# Mutations in an antibody Fv designed against an Arm DNA-binding domain-containing protein

The target was an Arm DNA-binding domain-containing protein from Bacteroidales.

Target sequence: MSTTVNVVCYKSKVLKNNESPLMIRVCKDWKMKYQSLGISILPKYWDFKANKPTSKCPNKEYTERLIAEKVKVYTDKVIGFKSQEKNLQQLL

Starting Fv, numbered sequentially along each chain: VH: QVQLKQSGPGLVQPSQSLSITCTVSGFSLTKAFIHWVRQSPGKGLEWLGVIDSKGKKRYNTPFTSRLSINKDNSKSQVFFKMNSLQSNDTAIYYCARSGSSNFGPIDYWGQGTLVTVSA VL: DILLTQSPVILSVSPGERVSFSCRASQSIIENIHWYQQRTNGSPRLLIKYVYITISGIPSRFSGSGSGTDFTLSINSVESEDIADYYCQQNQDGPFTFGAGTKLELK

Here is the predicted structure of the unmutated complex.
């Protein structure tokens, strides 16, 4: 089974600033693993169906670049850069 | 619209094999996972296995020796075969779809195939 | 294997009442819990994915919540069409598993 990644907002966890952490969900074989991206967002600015910031998210473009950067760091470390370089482009 | 249509009901004698064909429409088997799940009074809903978008398979542990899932992408068909049926294999068997990014959630189900194994 | 325990086995309520279905997991689950409805003689139908994410075409009276090992499906005002069996399902760790179900019936 190929490895897949998704970025998700873990709404059930609420941080001090009322934001929820962004996580990377990795499906490897038939196991799902979650890793924090070290960034957070207010749930109202997250599109839970598309798994991306909403159009009304403040600093949306900066947030999207930061997400892509954190995903690339994780995928380079854990999954390998050749196959994940292609998957990262699909996520963006 | 997404549809999964299964071959009709079956009466199976003990020790015989079960074959079910699931014909899909509204999506490509190269972009989806197809799961098989059965439902019986004794064990409820039981996940049997999956064939992924690339044709790789995973089977639930009790079934690894007697379950075979295959597909033909060009015919939009998935084939379920289970050998050595016994009376406790009497159940409704479903094929069901999930997206290509992981094993779930299962979003569309076939109509089910009732399989009765004579005692 | 992750075991899912649903309770109660049967819920009997009057139309218009709020009802909640419980699903308890034998191990912690982040968000890989999904809920299905099955009417008599029907196939399962996805109601809620990933704890609380709504599905197009499912009435807004259905909602989901929970974290850790305890997850809940709620109907805020039961209608007669909601008579069915309800199942939770996990896909965090294979083999994937379902709860034994809760039957909703009207008084």
């Amino acid at each position: 089974m190929s490895t897949t990644v998704n970025v998700v907002c873990y709404k059930s966890k609420v941080l001090k600033n009322n934001e929820s952490p962004l996580m990377i969900r990795v499906c490897k074989d038939w196991k799902m693993k979650y890793q924090s991206l070290g960034i957070s967002i207010l749930p109202k600015y997250w599109d839970f169906k598309a798994n991306k910031p909403t159009s009304k998210c403040p600093n949306k473009e900066y947030t999207e670049r930061l997400i892509a950067e954190k995903v690339k760091v994780y995928t380079d470390k854990v999954i390998g850069f050749k196959s994940q370089e292609k998957n990262l482009q699909q996520l963006l | 619209q997404v549809q999964l249509k299964q071959s009709g009901p079956g009466l199976v004698q003990p020790s015989q094999s079960l074959s079910i064909t699931c014909t899909v429409s509204g999506f490509s088997l190269t972009k989806a996972f197809i799961h098989w799940v059965r439902q019986s009074p004794g064990k409820g809903l039981e996940w049997l296995g999956v064939i992924d978008s690339k044709g790789k398979k995973r089977y639930n542990t009790p079934f690894t020796s007697r379950l075979s899932i295959n597909k033909d992408n060009s015919k939009s068909q998935v084939f379920f075969k289970m050998n050595s049926l016994q009376s406790n294999d009497t159940a409704i068997y479903y094929c069901a779809r999930s997206g290509s990014s992981n094993f779930g959630p299962i979003d569309y189900w076939g109509q089910g195939t009732l399989v009765t194994v004579s005692a | 294997d992750i075991l899912l325990t649903q309770s109660p086995v049967i819920l009997s309520v009057s139309p218009g009442e709020r009802v909640s279905f419980s699903c308890r997991a034998s191990q912690s689950i982040i968000e890989n819990i999904h809920w299905y409805q099955q009417r008599t003689n029907g196939s399962p139908r996805l109601l809620i994915k990933y704890v609380y994410i709504t599905i197009s075409g499912i009435p807004s009276r259905f909602s989901g919540s929970g974290s850790g090992t305890d997850f809940t499906l709620s109907i805020n005002s039961v209608e007669s069409e909601d008579i069915a069996d309800y199942y939770c399902q996990q896909n965090q760790d294979g083999p994937f598993t379902f709860g034994a179900g809760t039957k909703l019936e009207l008084k």

All structures and outcomes were computed by a predictive model, and none was confirmed by experiment.

## CDR-H2 and the surrounding loops

Trial 1 combined D to F at VH position 52, F to L at VH position 103 and D to Y at VL position 93. VH D52 had touched target M1, VH F103 had lain against target M1, C27, D29 and W30, and VL D93 had formed a salt bridge with target K31. The variant was predicted to bind far worse than the starting design, which remained the parent. VH F52 found no steady partner, VH L103 reached only target C27 and M32, and VL Y93 touched K31 without pairing charges. The salt bridge from VH R58 to target D29 also disappeared. Lost charge pairs and reduced packing probably both contributed, although no mutation was isolated.

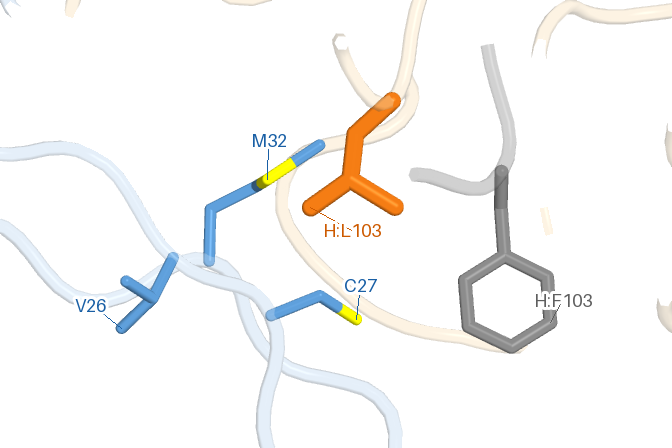
F to L at VH position 103, with the parent overlaid on the new pose, the old side chain gray, the new one orange, and target V26, C27 and M32 blue. Here and below, any dashes link polar atoms that lie close in one sampled model; a bond that most other predictions lack is treated as absent in the text.

Trial 2 made K to R at VH position 56, Y to T at VL position 52 and D to E at VL position 93. The original residues had contacted target M1, target K11 and F48, and target K31, respectively. This design ranked worse. VH R56 and VL T52 only grazed the target, and VL E93 touched K31 without a salt bridge. Threonine may have been too short to replace the aromatic ring, but the three effects could not be separated.

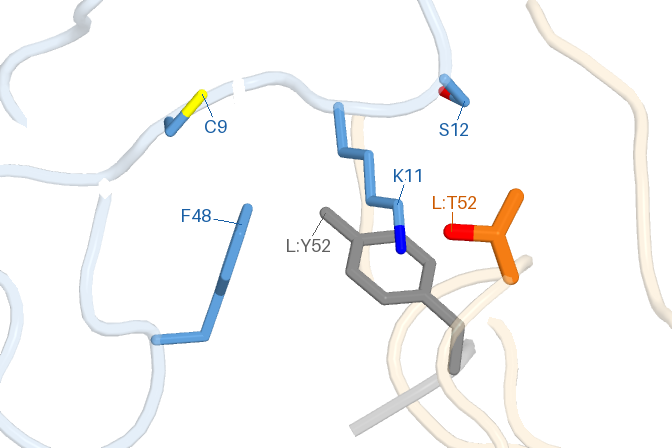
Y to T at VL position 52, near target C9, K11, S12 and F48.

Trial 3 changed Y to T at VH position 59, which had only brushed target W30. Predicted binding was essentially unchanged, and the parent was kept. Threonine made equally little contact, suggesting a peripheral position.

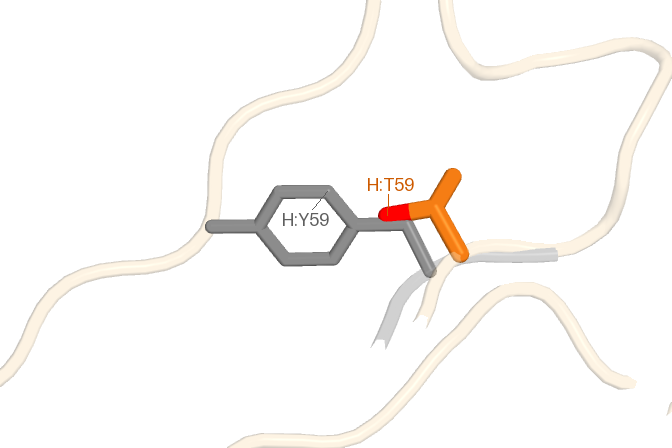
Y to T at VH position 59, with no target residue near enough to show.

## Contacts around target M32 and Y34

Trial 4 changed N to G at VL position 32, where asparagine had rested on target M32 and hydrogen-bonded to target Y34. The variant was expected to be a weaker binder. Glycine held no steady contact. Neighboring VL E31 left target Y10 for V8, R25 and Y34, which apparently did not compensate for the missing side chain.

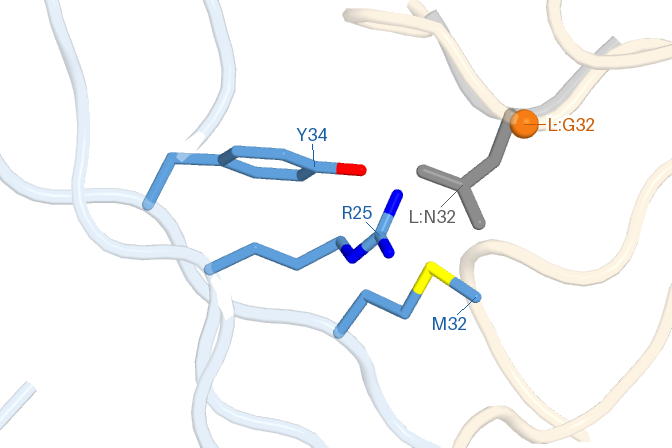
N to G at VL position 32, beside target R25, M32 and Y34.

Trial 5 made three VH mutations: K to Y at position 57, R to N at position 58 and N to L at position 102. The lysine had skimmed target M1, the arginine had paired with target D29 and leaned on W30, and the asparagine had touched target C27 and M32. By the model, the result was far less likely to bind. It could not be placed reliably on the target, so no new contacts could be read. Removing the positive charge opposite D29 was one possible cause.

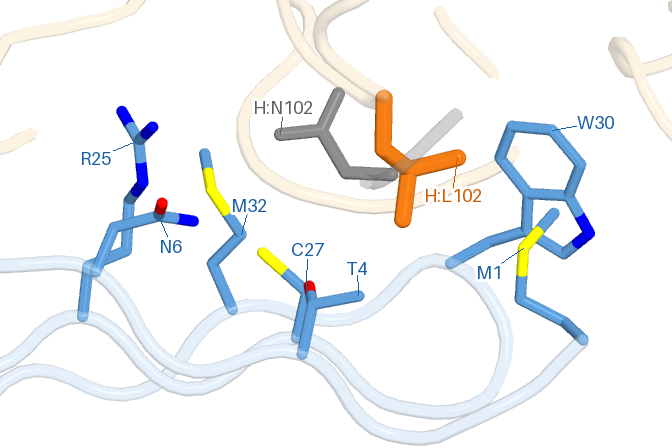
N to L at VH position 102, among target residues including C27, W30 and M32.

Trial 6 changed N to D at VL position 32, again replacing the asparagine against target M32 and Y34. This design was predicted to bind better and became the parent. Aspartate, nearly identical in shape, preserved both contacts and added packing against Y34. Its negative charge may also have suited nearby target R25. VL E31 gained a salt bridge to R25, but the glycine variant had gained it too, so that bridge alone did not explain the improvement.

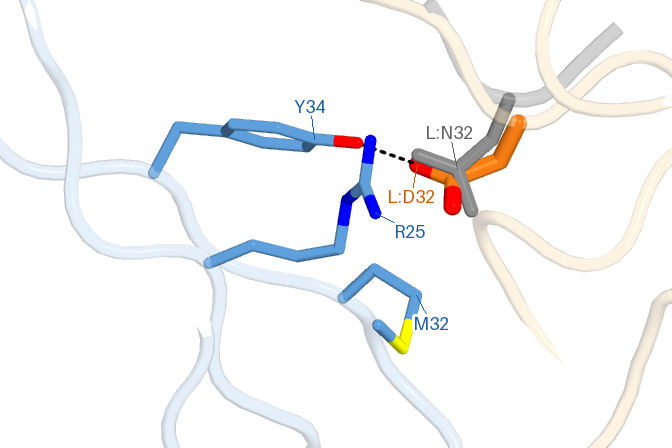
N to D at VL position 32, beside target R25, M32 and Y34.

## CDR-L3, CDR-L2 and the charge pairs

Trial 7 tested D to E at VL position 93 alone, lengthening the acid paired with target K31. The design ranked level with the parent and was not adopted. Glutamate lost the salt bridge but still lay against K31, suggesting that the bridge itself was dispensable when an acidic side chain stayed in contact.

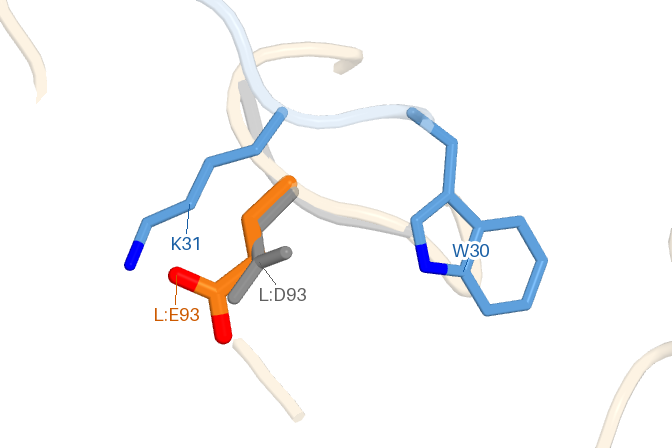
D to E at VL position 93, next to target W30 and K31.

Trial 8 changed F to P at VL position 96, which in this parent had only marginal contact with target W30. Expected binding hardly moved, and the parent stood. Proline was just as marginal, so the phenyl ring probably contributed little in this setting.

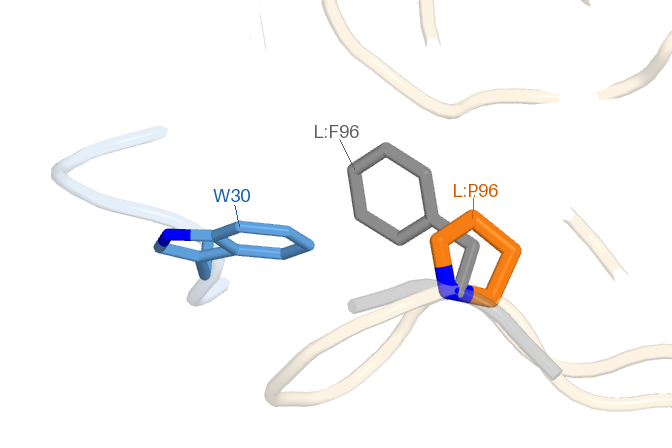
F to P at VL position 96, near target W30.

Trial 9 changed Y to W at VL position 52, whose ring had rested against target K11 and F48. The ranking stayed about the same, and tyrosine was retained. Tryptophan kept both partners, while neighboring VL I53 and T54 lost their contacts and others formed elsewhere. A larger ring seemed to offer no net advantage.

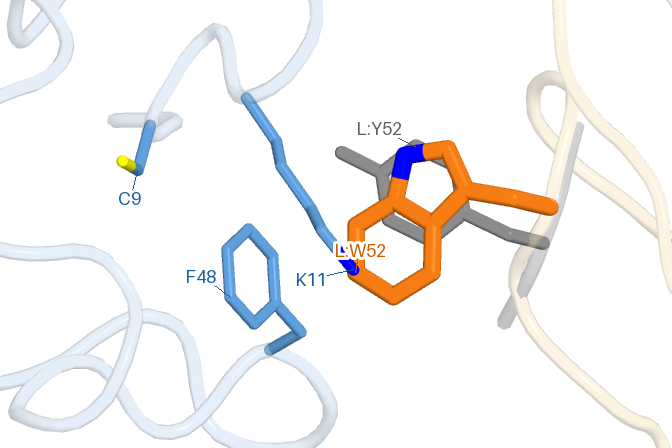
Y to W at VL position 52, with target C9, K11 and F48.

Trial 10 changed D to P at VL position 93, the salt-bridge partner of target K31. The model judged this variant less likely to bind. Unlike glutamate, proline kept no steady contact with the target. Losing both charge and packing probably accounted for the difference, though proline might also have constrained the loop.

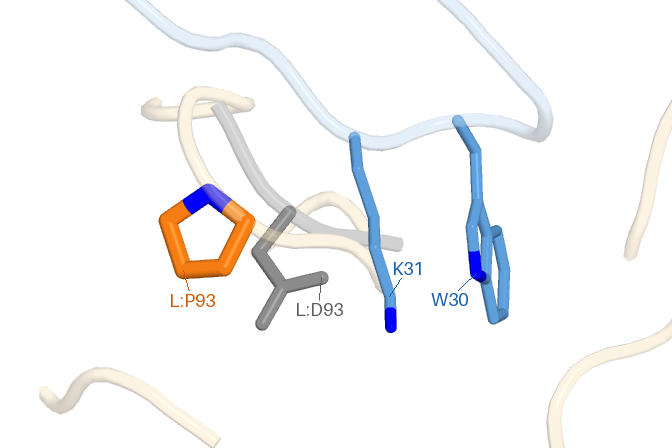
D to P at VL position 93, next to target W30 and K31.

Trial 11 combined R to I at VH position 58, D to G at VL position 32 and D to N at VL position 93. These residues had supplied, respectively, the salt bridge to target D29, the hydrogen bond to target Y34 and the salt bridge to target K31. The design ranked far worse. VH I58 still lay against target D29 and W30, but both new VL residues made only glancing contact. VH K56 took over the bridge to D29, apparently too little to offset three altered polar sites.

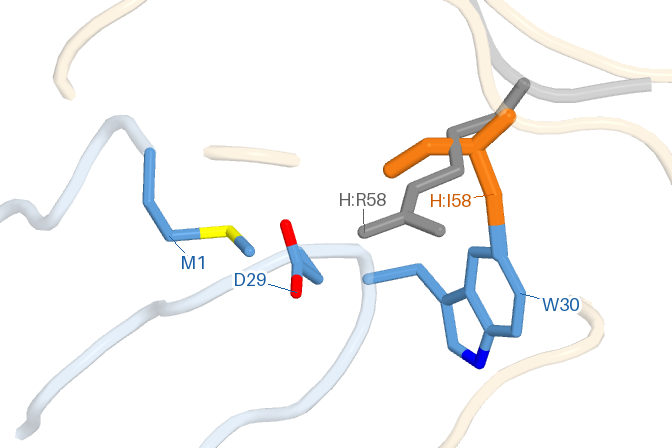
R to I at VH position 58, with target M1, D29 and W30.

## The VH surface around target W30

Trial 12 made S to V at VH position 100, F to P at VH position 103 and Y to H at VL position 52. The serine had lacked a steady partner, the phenylalanine had touched target C27 and W30, and the tyrosine had touched target K11 and F48. The variant was expected to be a stronger binder, and all three mutations were carried forward. VH V100 remained out of steady contact, VH P103 kept C27, and VL H52 kept both partners. Target W30 lost its contact with VH W47 and its backbone hydrogen bond with VL G94, settling against VH F33, V50 and D52. Proline may have reshaped CDR-H3 to allow this repacking, but no single mutation could be credited.

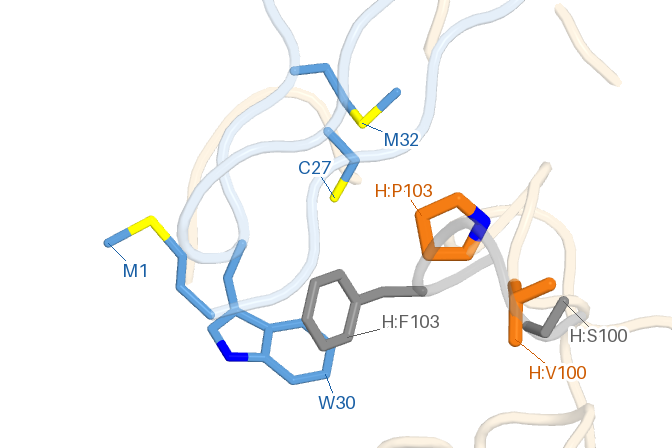
F to P at VH position 103 and S to V at VH position 100, with target M1, C27, W30 and M32.

Trial 13 changed F to H at VH position 33, one of the new neighbors of target W30. This design ranked better and became the parent. Histidine stayed against W30 and was joined by VH H35, while VH D52 moved from W30 to target M1 and hydrogen-bonded to its backbone. The smaller, polar ring plausibly let these neighbors find more suitable partners.

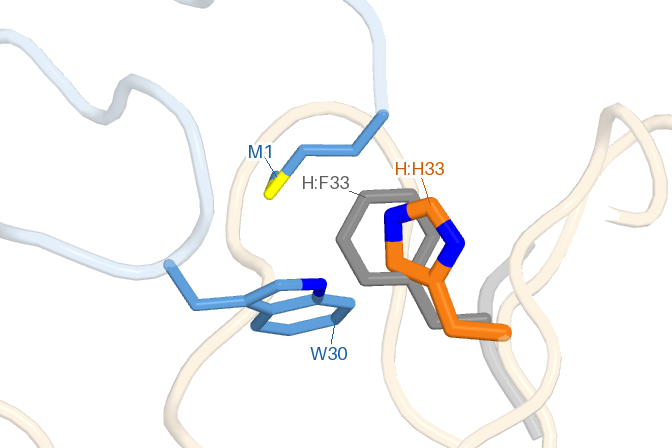
F to H at VH position 33, near target M1 and W30.

## The VL surface around target R25

Trial 14 changed Y to K at VL position 50, where tyrosine had lain along target R25. The variant was predicted to bind worse. Lysine placed a positive charge close to the arginine, and the likely repulsion, together with loss of the ring, appeared to outweigh new bonds to R25 from VL D32 and the VH P103 backbone.

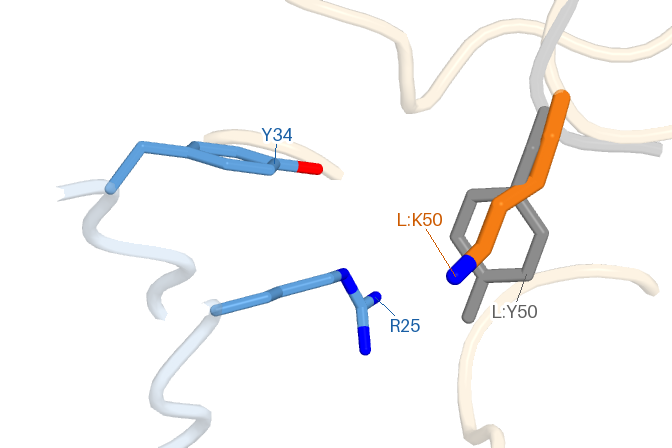
Y to K at VL position 50, with target R25 and Y34.

Trial 15 changed E to D at VL position 31, which had rested on target Y10. By the model, binding was about as likely as before, and the parent was kept. Aspartate instead formed a salt bridge with target R25 and touched Y34, while VL T54 lost its hydrogen bond to target K49. Gains and losses may have cancelled.

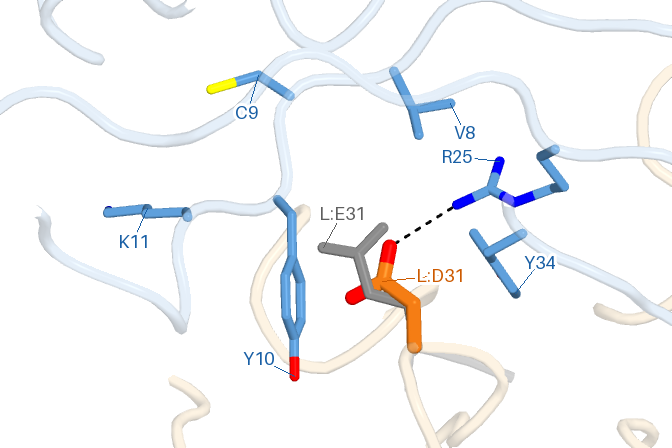
E to D at VL position 31, among target residues including Y10, R25 and Y34.

## The whole interface

The best design came from trial 13 and ranked far better than the start, with a confidently predicted interface. Its new residues were VH H33, V100 and P103, and VL D32 and H52.

Final Fv: VH: QVQLKQSGPGLVQPSQSLSITCTVSGFSLTKAHIHWVRQSPGKGLEWLGVIDSKGKKRYNTPFTSRLSINKDNSKSQVFFKMNSLQSNDTAIYYCARSGVSNPGPIDYWGQGTLVTVSA VL: DILLTQSPVILSVSPGERVSFSCRASQSIIEDIHWYQQRTNGSPRLLIKYVHITISGIPSRFSGSGSGTDFTLSINSVESEDIADYYCQQNQDGPFTFGAGTKLELK

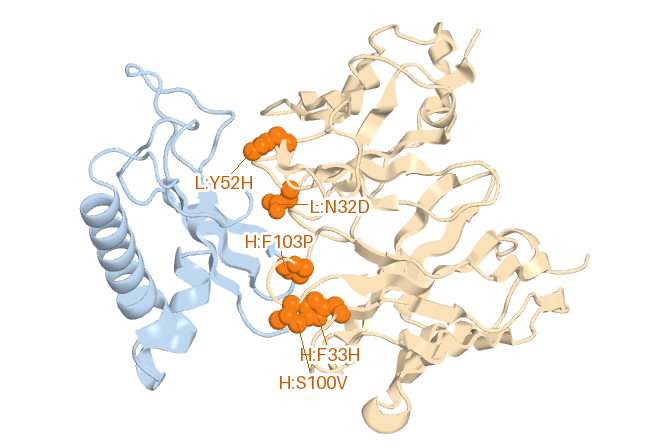
The final complex, with the target pale blue, the binder pale orange and side chains differing from the start as orange spheres.

The predictions favored surrounding target W30 with VH H33, H35, V50, R58 and P103, with histidine preferred over phenylalanine at VH position 33. Proline at VH position 103 was supported only as part of a combination. Against target M32 and Y34, they favored a short hydrogen-bonding side chain at VL position 32, with aspartate ahead of asparagine. Either acid served at VL position 93 opposite target K31. Aromatic rings suited VL position 52, against target K11 and F48, and tyrosine suited VL position 50, against target R25.

The predictions disfavored glycine at VL position 32, proline at VL position 93 and lysine at VL position 50. They also suggested keeping VH R58 beside target D29, since both designs that replaced it ranked far worse, although each carried other mutations.